The target is a CBS domain-containing protein from Lysobacter.

Target sequence: MRRVLAALAHPGRIDRVLWRSNGDREIAMRVRDICRHAVRVIGPGTTAREAAEIMRDAHVAALLIADELAGEPALLGVVTDRDLVLKVMATGASAEAVPVADAMARDVVICRDDQDIAEAVRLMRSGGVRRLPVLDGAGRPVGILTADDVYSALSAQMRDLGQMTLRERVHELESFE

Starting binder sequence: MDEVEEFDRKARIILETFFDIVLLLIAFSGNRAEVIRLIQEAENFLKIFEKFREREKRRKRRS

All structures and binding effects described here are predicted rather than measured, and they may be mistaken.

The first design carries the binder mutation L24R. Its predicted annotation is strongly affinity-reducing. In the parent sequence, Leu24 of the first helix rests against the target's Met124 and Arg125, and with arginine in its place the model finds no reliable binding arrangement. The likely difficulty is that a nonpolar contact is exchanged for a positive charge right beside the target's own arginine.

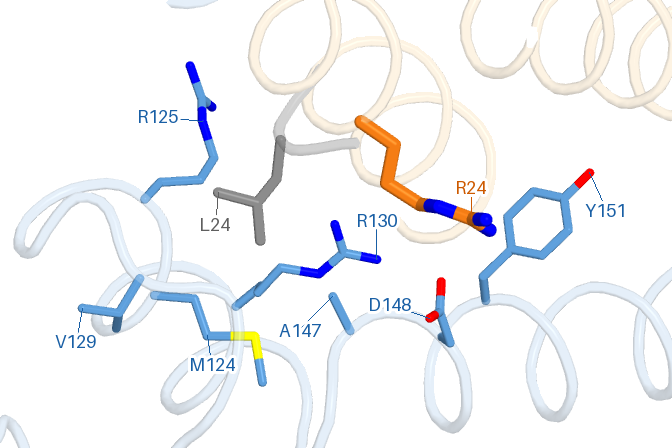
L24R, overlaid on the parent's pose near target Met124, Arg125 and Arg130, with the old side chain in gray, the new one in orange and target residues in blue. These views use one predicted model apiece and draw its polar contacts as dashes; the description keeps to bonds found in a majority of the models.

Against the target, the R58N variant is predicted to perform on par with the parent sequence. Arg58, in the binder's second helix, lies near the like charge of target Arg169, whereas asparagine makes no lasting contact. Any relief from repulsion may be offset by the loss of the salt bridge between binder Arg59 and target Glu168. The mutation is not kept.

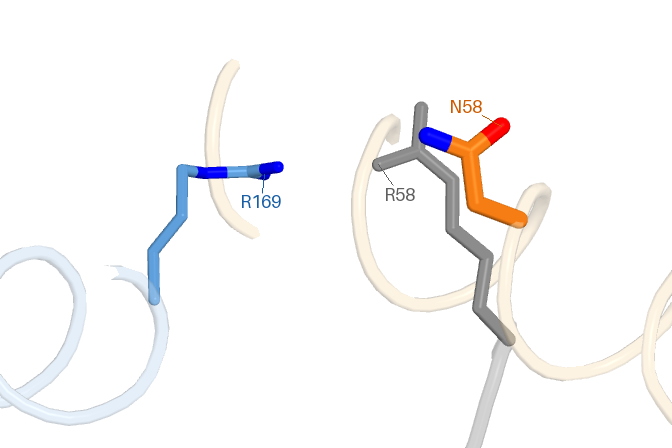
R58N beside target Arg169.

According to the structural model, I13Y, L15E, L24I and E43S together decrease binding. Where binder Ile13 touched target Ile27, tyrosine reaches Ala28, Asp116 and Ala118, hydrogen bonding to Asp116 and the backbone of Ala118. Ile24 keeps the leucine's contacts and adds target Arg130. However, Ser43 gives up the glutamate's hold on target Val4 and the backbone of Met1, and Glu15 loses a faint contact with target Met158. The binder also shifts as a whole, so no single mutation can be blamed, and the parent stands.

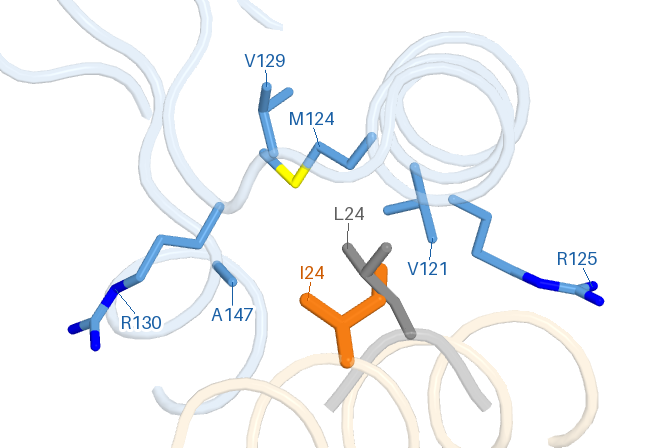
L24I among target Met124, Arg125 and Arg130.

The predicted annotation for D20V is strongly affinity-reducing. Asp20, in the binder's first helix, lies against target Arg125 and forms a salt bridge with it. Valine cannot pair with that charge, and its branched side chain is also less comfortable in a helix. The variant cannot be placed on the target with confidence, which suggests that the ion pair helps to fix the binder's position.

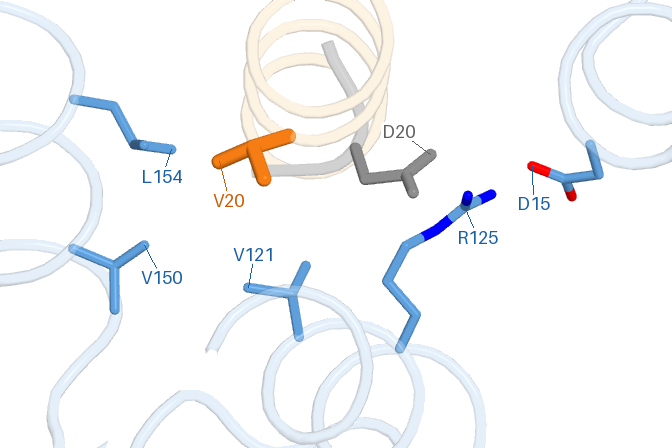
D20V, overlaid on the parent's pose near target Asp15, Val121 and Arg125.

The variant combining I21Q, V22L, L25M and I48L is predicted to perform far worse than the parent sequence. Binder Ile21 normally sits among target Val121, Ala147, Val150 and Tyr151. Binder Val22 and Leu25 also meet that tyrosine, while Ile48 touches target Met158. No dependable complex emerges for the variant. A polar amide in the nonpolar surroundings of position 21 is a plausible cause, although the other mutations may contribute.

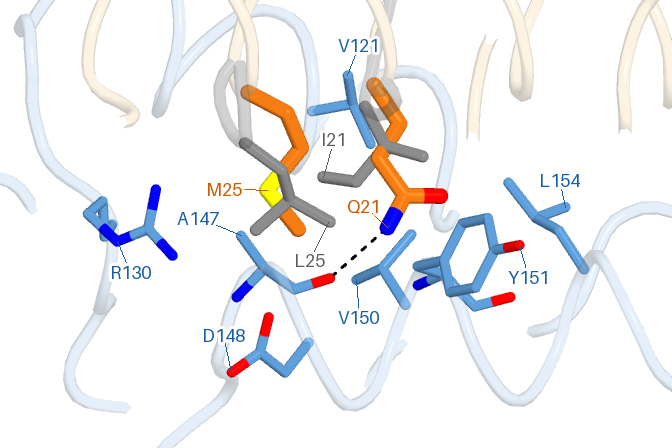
I21Q and L25M near target Val121, Ala147, Val150 and Tyr151.

In the structural model, L24M, F45W, F49Y and R59K together decrease binding. Binder Met24 retains target Met124 and Arg125 and adds Ala147. In the second helix, the larger Trp45 stays on target Met158 but trades Ser155 for Arg159, and position 49 has no steady partner with either ring. Lys59 keeps the salt bridge to target Glu168 and loses the one to Glu172. Each exchange is chemically conservative, and their separate costs are unresolved.

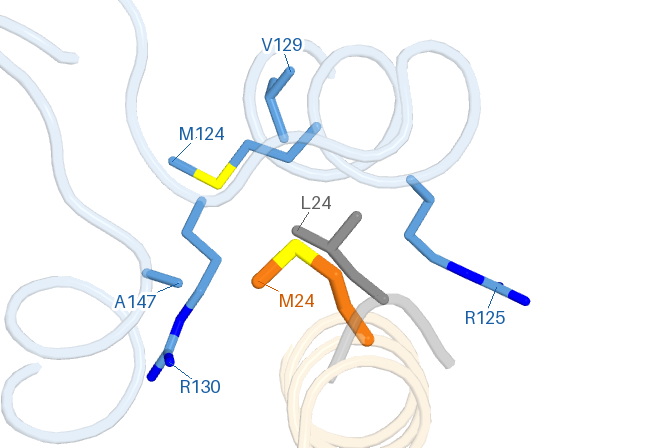
L24M near target Met124, Arg125 and Ala147.

For the combination F28D, F45L, F49K and F52M, the predicted annotation is strongly affinity-reducing. In the parent, binder Phe28 covers the target loop of Gly128, Val129 and Arg130, and Phe45 lies on target Ser155 and Met158. Binder Phe52 only grazes target Leu161 and Thr165, and Phe49 has no persistent contact. With these rings gone, the model cannot settle on a bound arrangement. Lost loop coverage could be responsible, as could poorer packing within the binder.

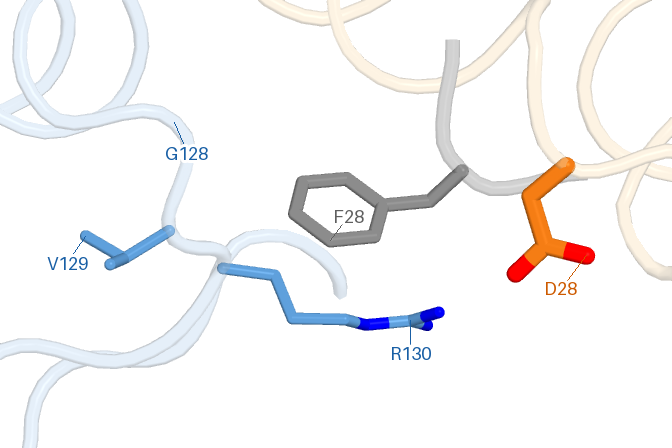
F28D, overlaid on the parent's pose beside target Gly128, Val129 and Arg130.

Against the target, the F18N variant is expected to perform far worse than the parent sequence. Phe18, midway along the binder's first helix, presses on target Tyr151 and Leu154. Asparagine is smaller and polar, and the variant has no convincing docked position. Since this is the only mutation, it points to a need for substantial nonpolar surface here.

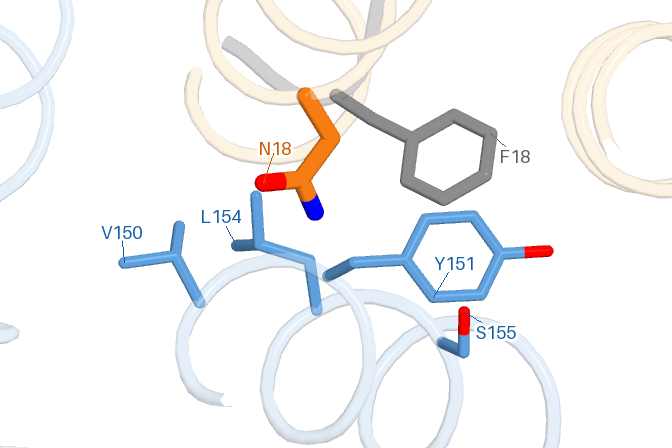
F18N, overlaid on the parent's pose near target Tyr151, Leu154 and Ser155.

According to the structural model, R9A, K10R, I13Y and E56Q together increase binding. Binder Tyr13 extends well beyond the isoleucine's contact with target Ile27, reaching Trp19, Ala28, Met29, Asp116 and Ala118. It also hydrogen bonds to Asp116 and the backbone of Met29, so both its ring and its polar groups find partners. Lys10 lay against target Ile27, and Arg10 now hydrogen bonds to target Gln157. Ala9 trades a slight contact with target Glu26 for slight ones with Leu18 and Ile27, and Gln56 newly brushes target Glu168.

The tyrosine is an attractive explanation, but it also appeared in an earlier design that fared worse, so the credit belongs to the group. This design becomes the parent sequence.

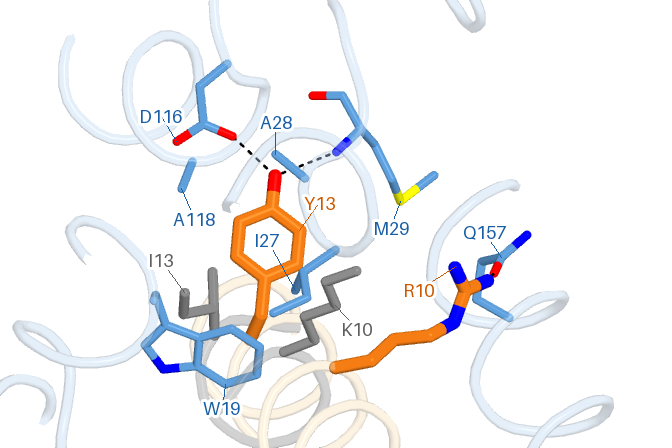
I13Y and K10R among target Trp19, Ile27, Met29, Asp116 and Gln157.

The predicted annotation for F45M is affinity-enhancing. Phenylalanine at this second-helix position touched target Ser155 and Met158. Methionine keeps only Met158, while binder Ile14 gains contact with target Leu154. A flexible, unbranched, nonpolar side chain may let the neighboring helices settle more closely than a rigid ring does. The mutation is carried forward into a new parent sequence.

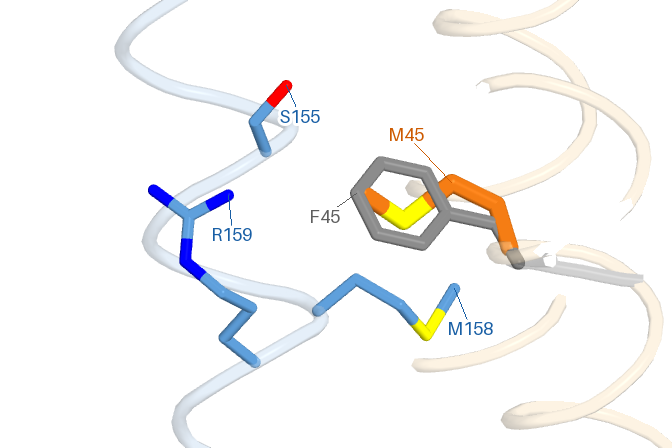
F45M near target Ser155, Met158 and Arg159.

The variant with F19L, L25T, I48V and R62F is predicted to perform far worse than this parent. Binder Phe19 lay on target Ala7 and Leu8, and leucine meets target Ile14 instead. Thr25 leaves target Tyr151 and only skims Arg130, while Val48 leaves target Met158 and only skims Thr165. Phe62 loses the arginine's slight contact with target Glu172. Shrinking several nonpolar side chains at once probably loosens the fit, though their individual shares are unknown.

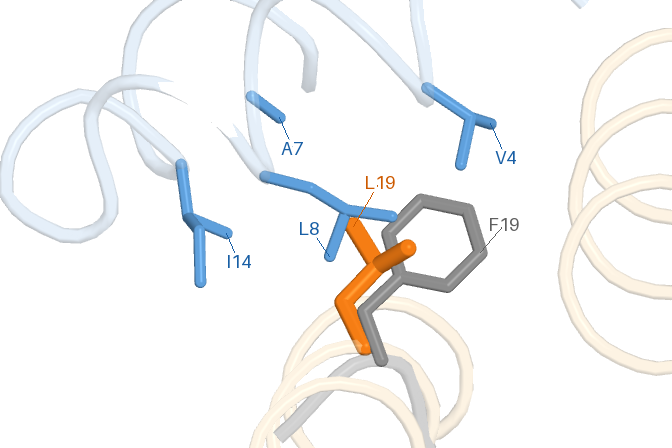
F19L near target Ala7, Leu8 and Ile14.

In the structural model, M45P sharply decreases binding. Proline still touches target Met158, but the binder shifts, parting its Ile14 from target Leu154 and its Phe18 from target Ser155. Proline lacks the backbone NH needed for helical hydrogen bonding, so distortion of the second helix is a likely cause. New contacts with target Leu161 and Tyr151 do not compensate.

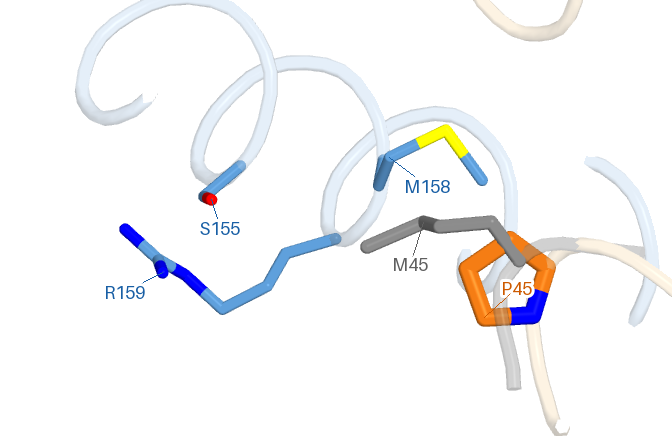
M45P near target Ser155, Met158 and Arg159.

The predicted annotation for L25F is affinity-reducing. Binder Leu25 rests on target Tyr151, and phenylalanine adds Ala147 and Asp148. Farther along the first helix, however, Ala9 separates from target Ile27 and Leu15 from target Met158. The ring may be too bulky to sit here without disturbing the rest of the helix, and the leucine is retained.

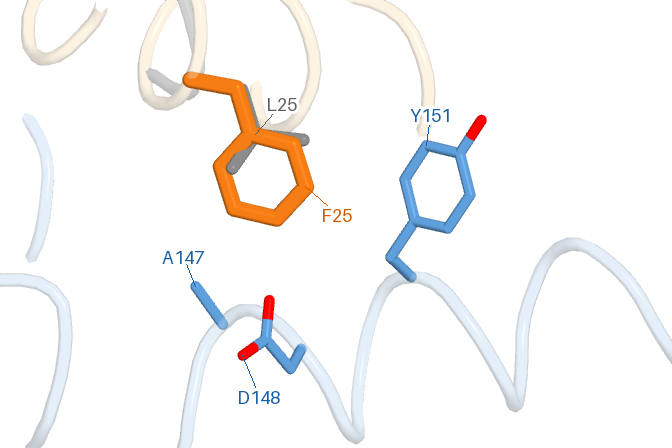
L25F near target Ala147, Asp148 and Tyr151, with the parent binder overlaid on the new pose.

Against the target, the M45E variant is predicted to perform far worse than the parent sequence. Glutamate maintains contact with target Met158 and even forms a salt bridge with Arg159, but binder Ile14 and Ala9 lose target Leu154 and Ile27, respectively. Stripping water from a carboxylate beside a methionine may cost more than the ion pair returns.

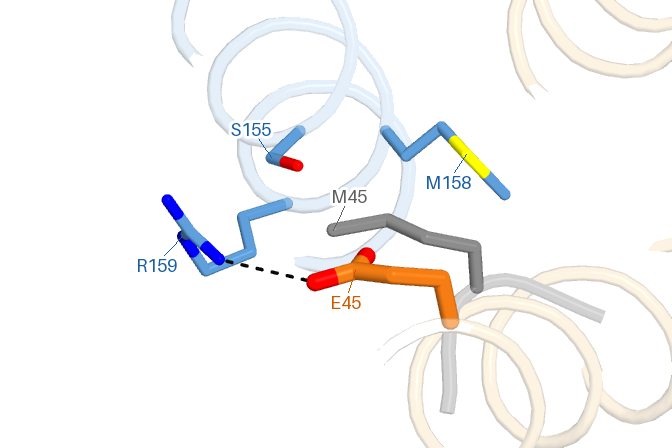
M45E near target Met158 and Arg159.

According to the structural model, I14Y decreases binding. Binder Ile14 fits against target Leu154, Gln157 and Met158, and tyrosine exchanges Leu154 for Met29. Nearby, binder Arg10 loses its hydrogen bonds to target Gln157 and the backbone of Ile27. The larger ring appears to disrupt an arrangement that a compact aliphatic side chain supports.

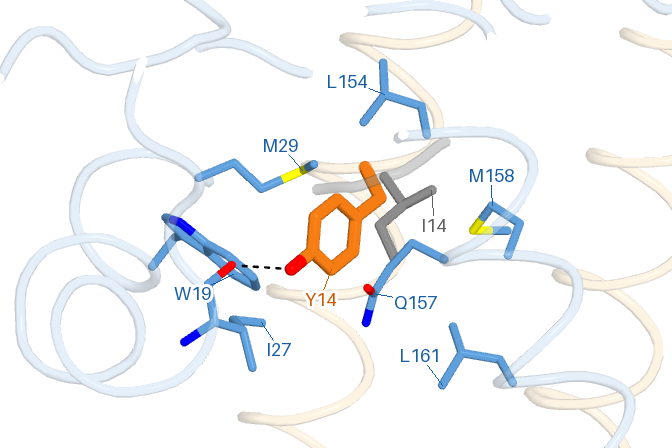
I14Y among target Met29, Leu154, Gln157 and Met158.

The predicted annotation for R37K is affinity-neutral. Neither side chain at this position in the binder's second helix engages the target steadily, and the positive charge is preserved. Binder Ala9 loses its contact with target Ile27 at no evident cost. The parent is unchanged.

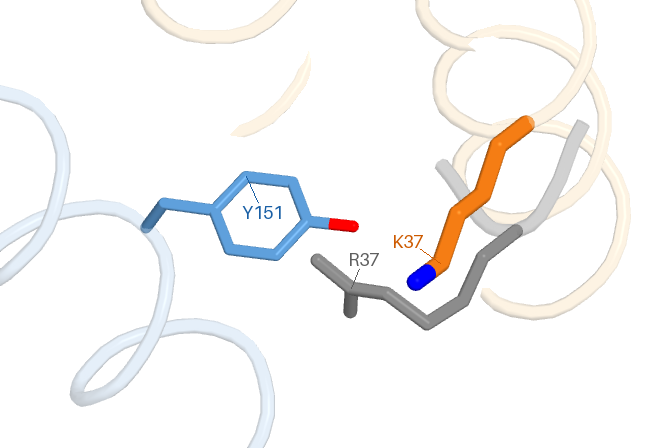
R37K, shown with target Tyr151.

The L46R variant is expected to perform far worse against the target than the parent sequence. Leu46, in the binder's second helix, lies against target Arg3 and Val4, whereas arginine finds no stable partner. The binder moves, and its Arg10 loses the hydrogen bond to the backbone of target Ile27. As at position 24, a positive charge seems a poor substitute for a leucine that lies along a target arginine.

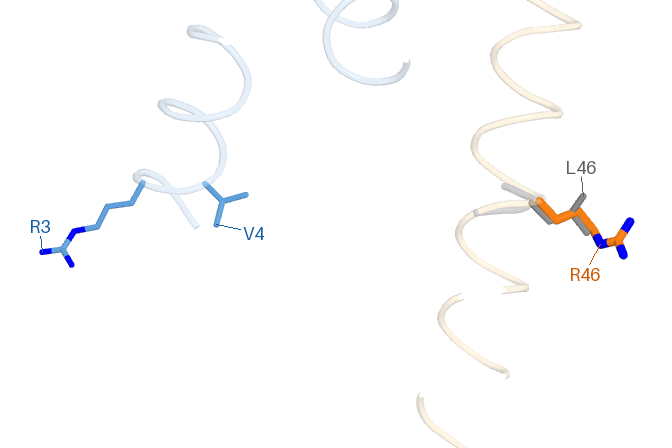
L46R near target Arg3 and Val4.

In the structural model, M1I, R55D, R58L and R62E together leave binding essentially unaffected. Binder Arg55 touched target Thr165, hydrogen bonded to the backbone of Glu168 and paired with Glu172, while aspartate merely brushes Arg169. Leu58 removes a like charge near that same target arginine. Ile1 and Glu62 give up faint contacts with target Gly23 and Glu172, respectively. Either the binder's ends contribute little or gains and losses cancel, and the mutations are not adopted.

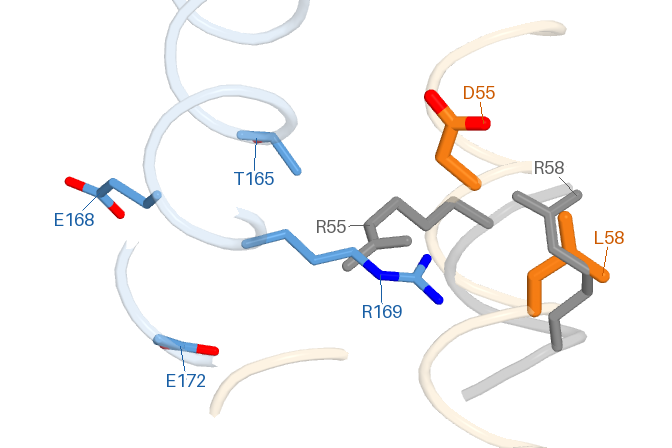
R55D and R58L near target Thr165, Glu168, Arg169 and Glu172.

The best design overall carries R9A, K10R, I13Y, F45M and E56Q. It is predicted to bind far better than the starting binder, with a confidently modelled interface.

Final binder sequence: MDEVEEFDARARYILETFFDIVLLLIAFSGNRAEVIRLIQEAENMLKIFEKFRERQKRRKRRS

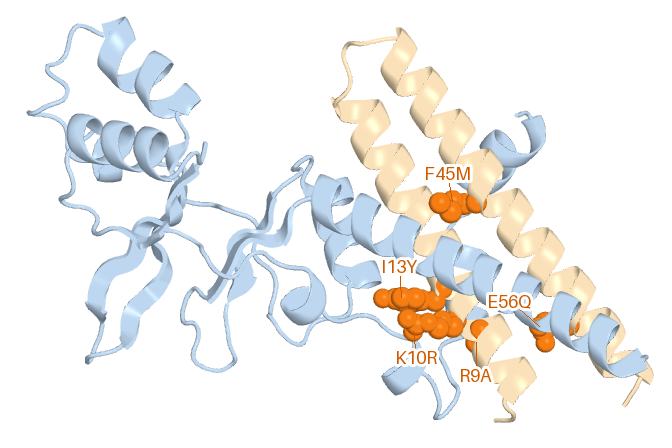
The final complex, with the target in pale blue, the binder in pale orange and the side chains that differ from the start as orange spheres.

For this target, the predictions favor a closely fitted nonpolar face on the binder's first helix. Binder Phe18 covers target Tyr151 and Leu154, with compact aliphatic residues at binder positions 14 and 25, where rings fare worse. Binder Leu24 and the acidic Asp20 together engage target Arg125. Binder Phe19, Ile21 and Phe28 are also worth preserving, although they were changed only in combination. Binder Tyr13 and Arg10, favored as part of a group, add packing and hydrogen bonds around target Ile27, Asp116 and Gln157.

On the second helix, the predictions favor a flexible nonpolar methionine at position 45 against target Met158, and leucine at position 46 against target Arg3 and Val4. Binder position 37 and the charged tail appear more tolerant. They disfavor arginine in place of Leu24 or Leu46, loss of the acid at position 20, a small polar residue at position 18, and proline or glutamate at position 45. Extra local contacts, even a salt bridge, bring no predicted benefit when the surrounding fit suffers.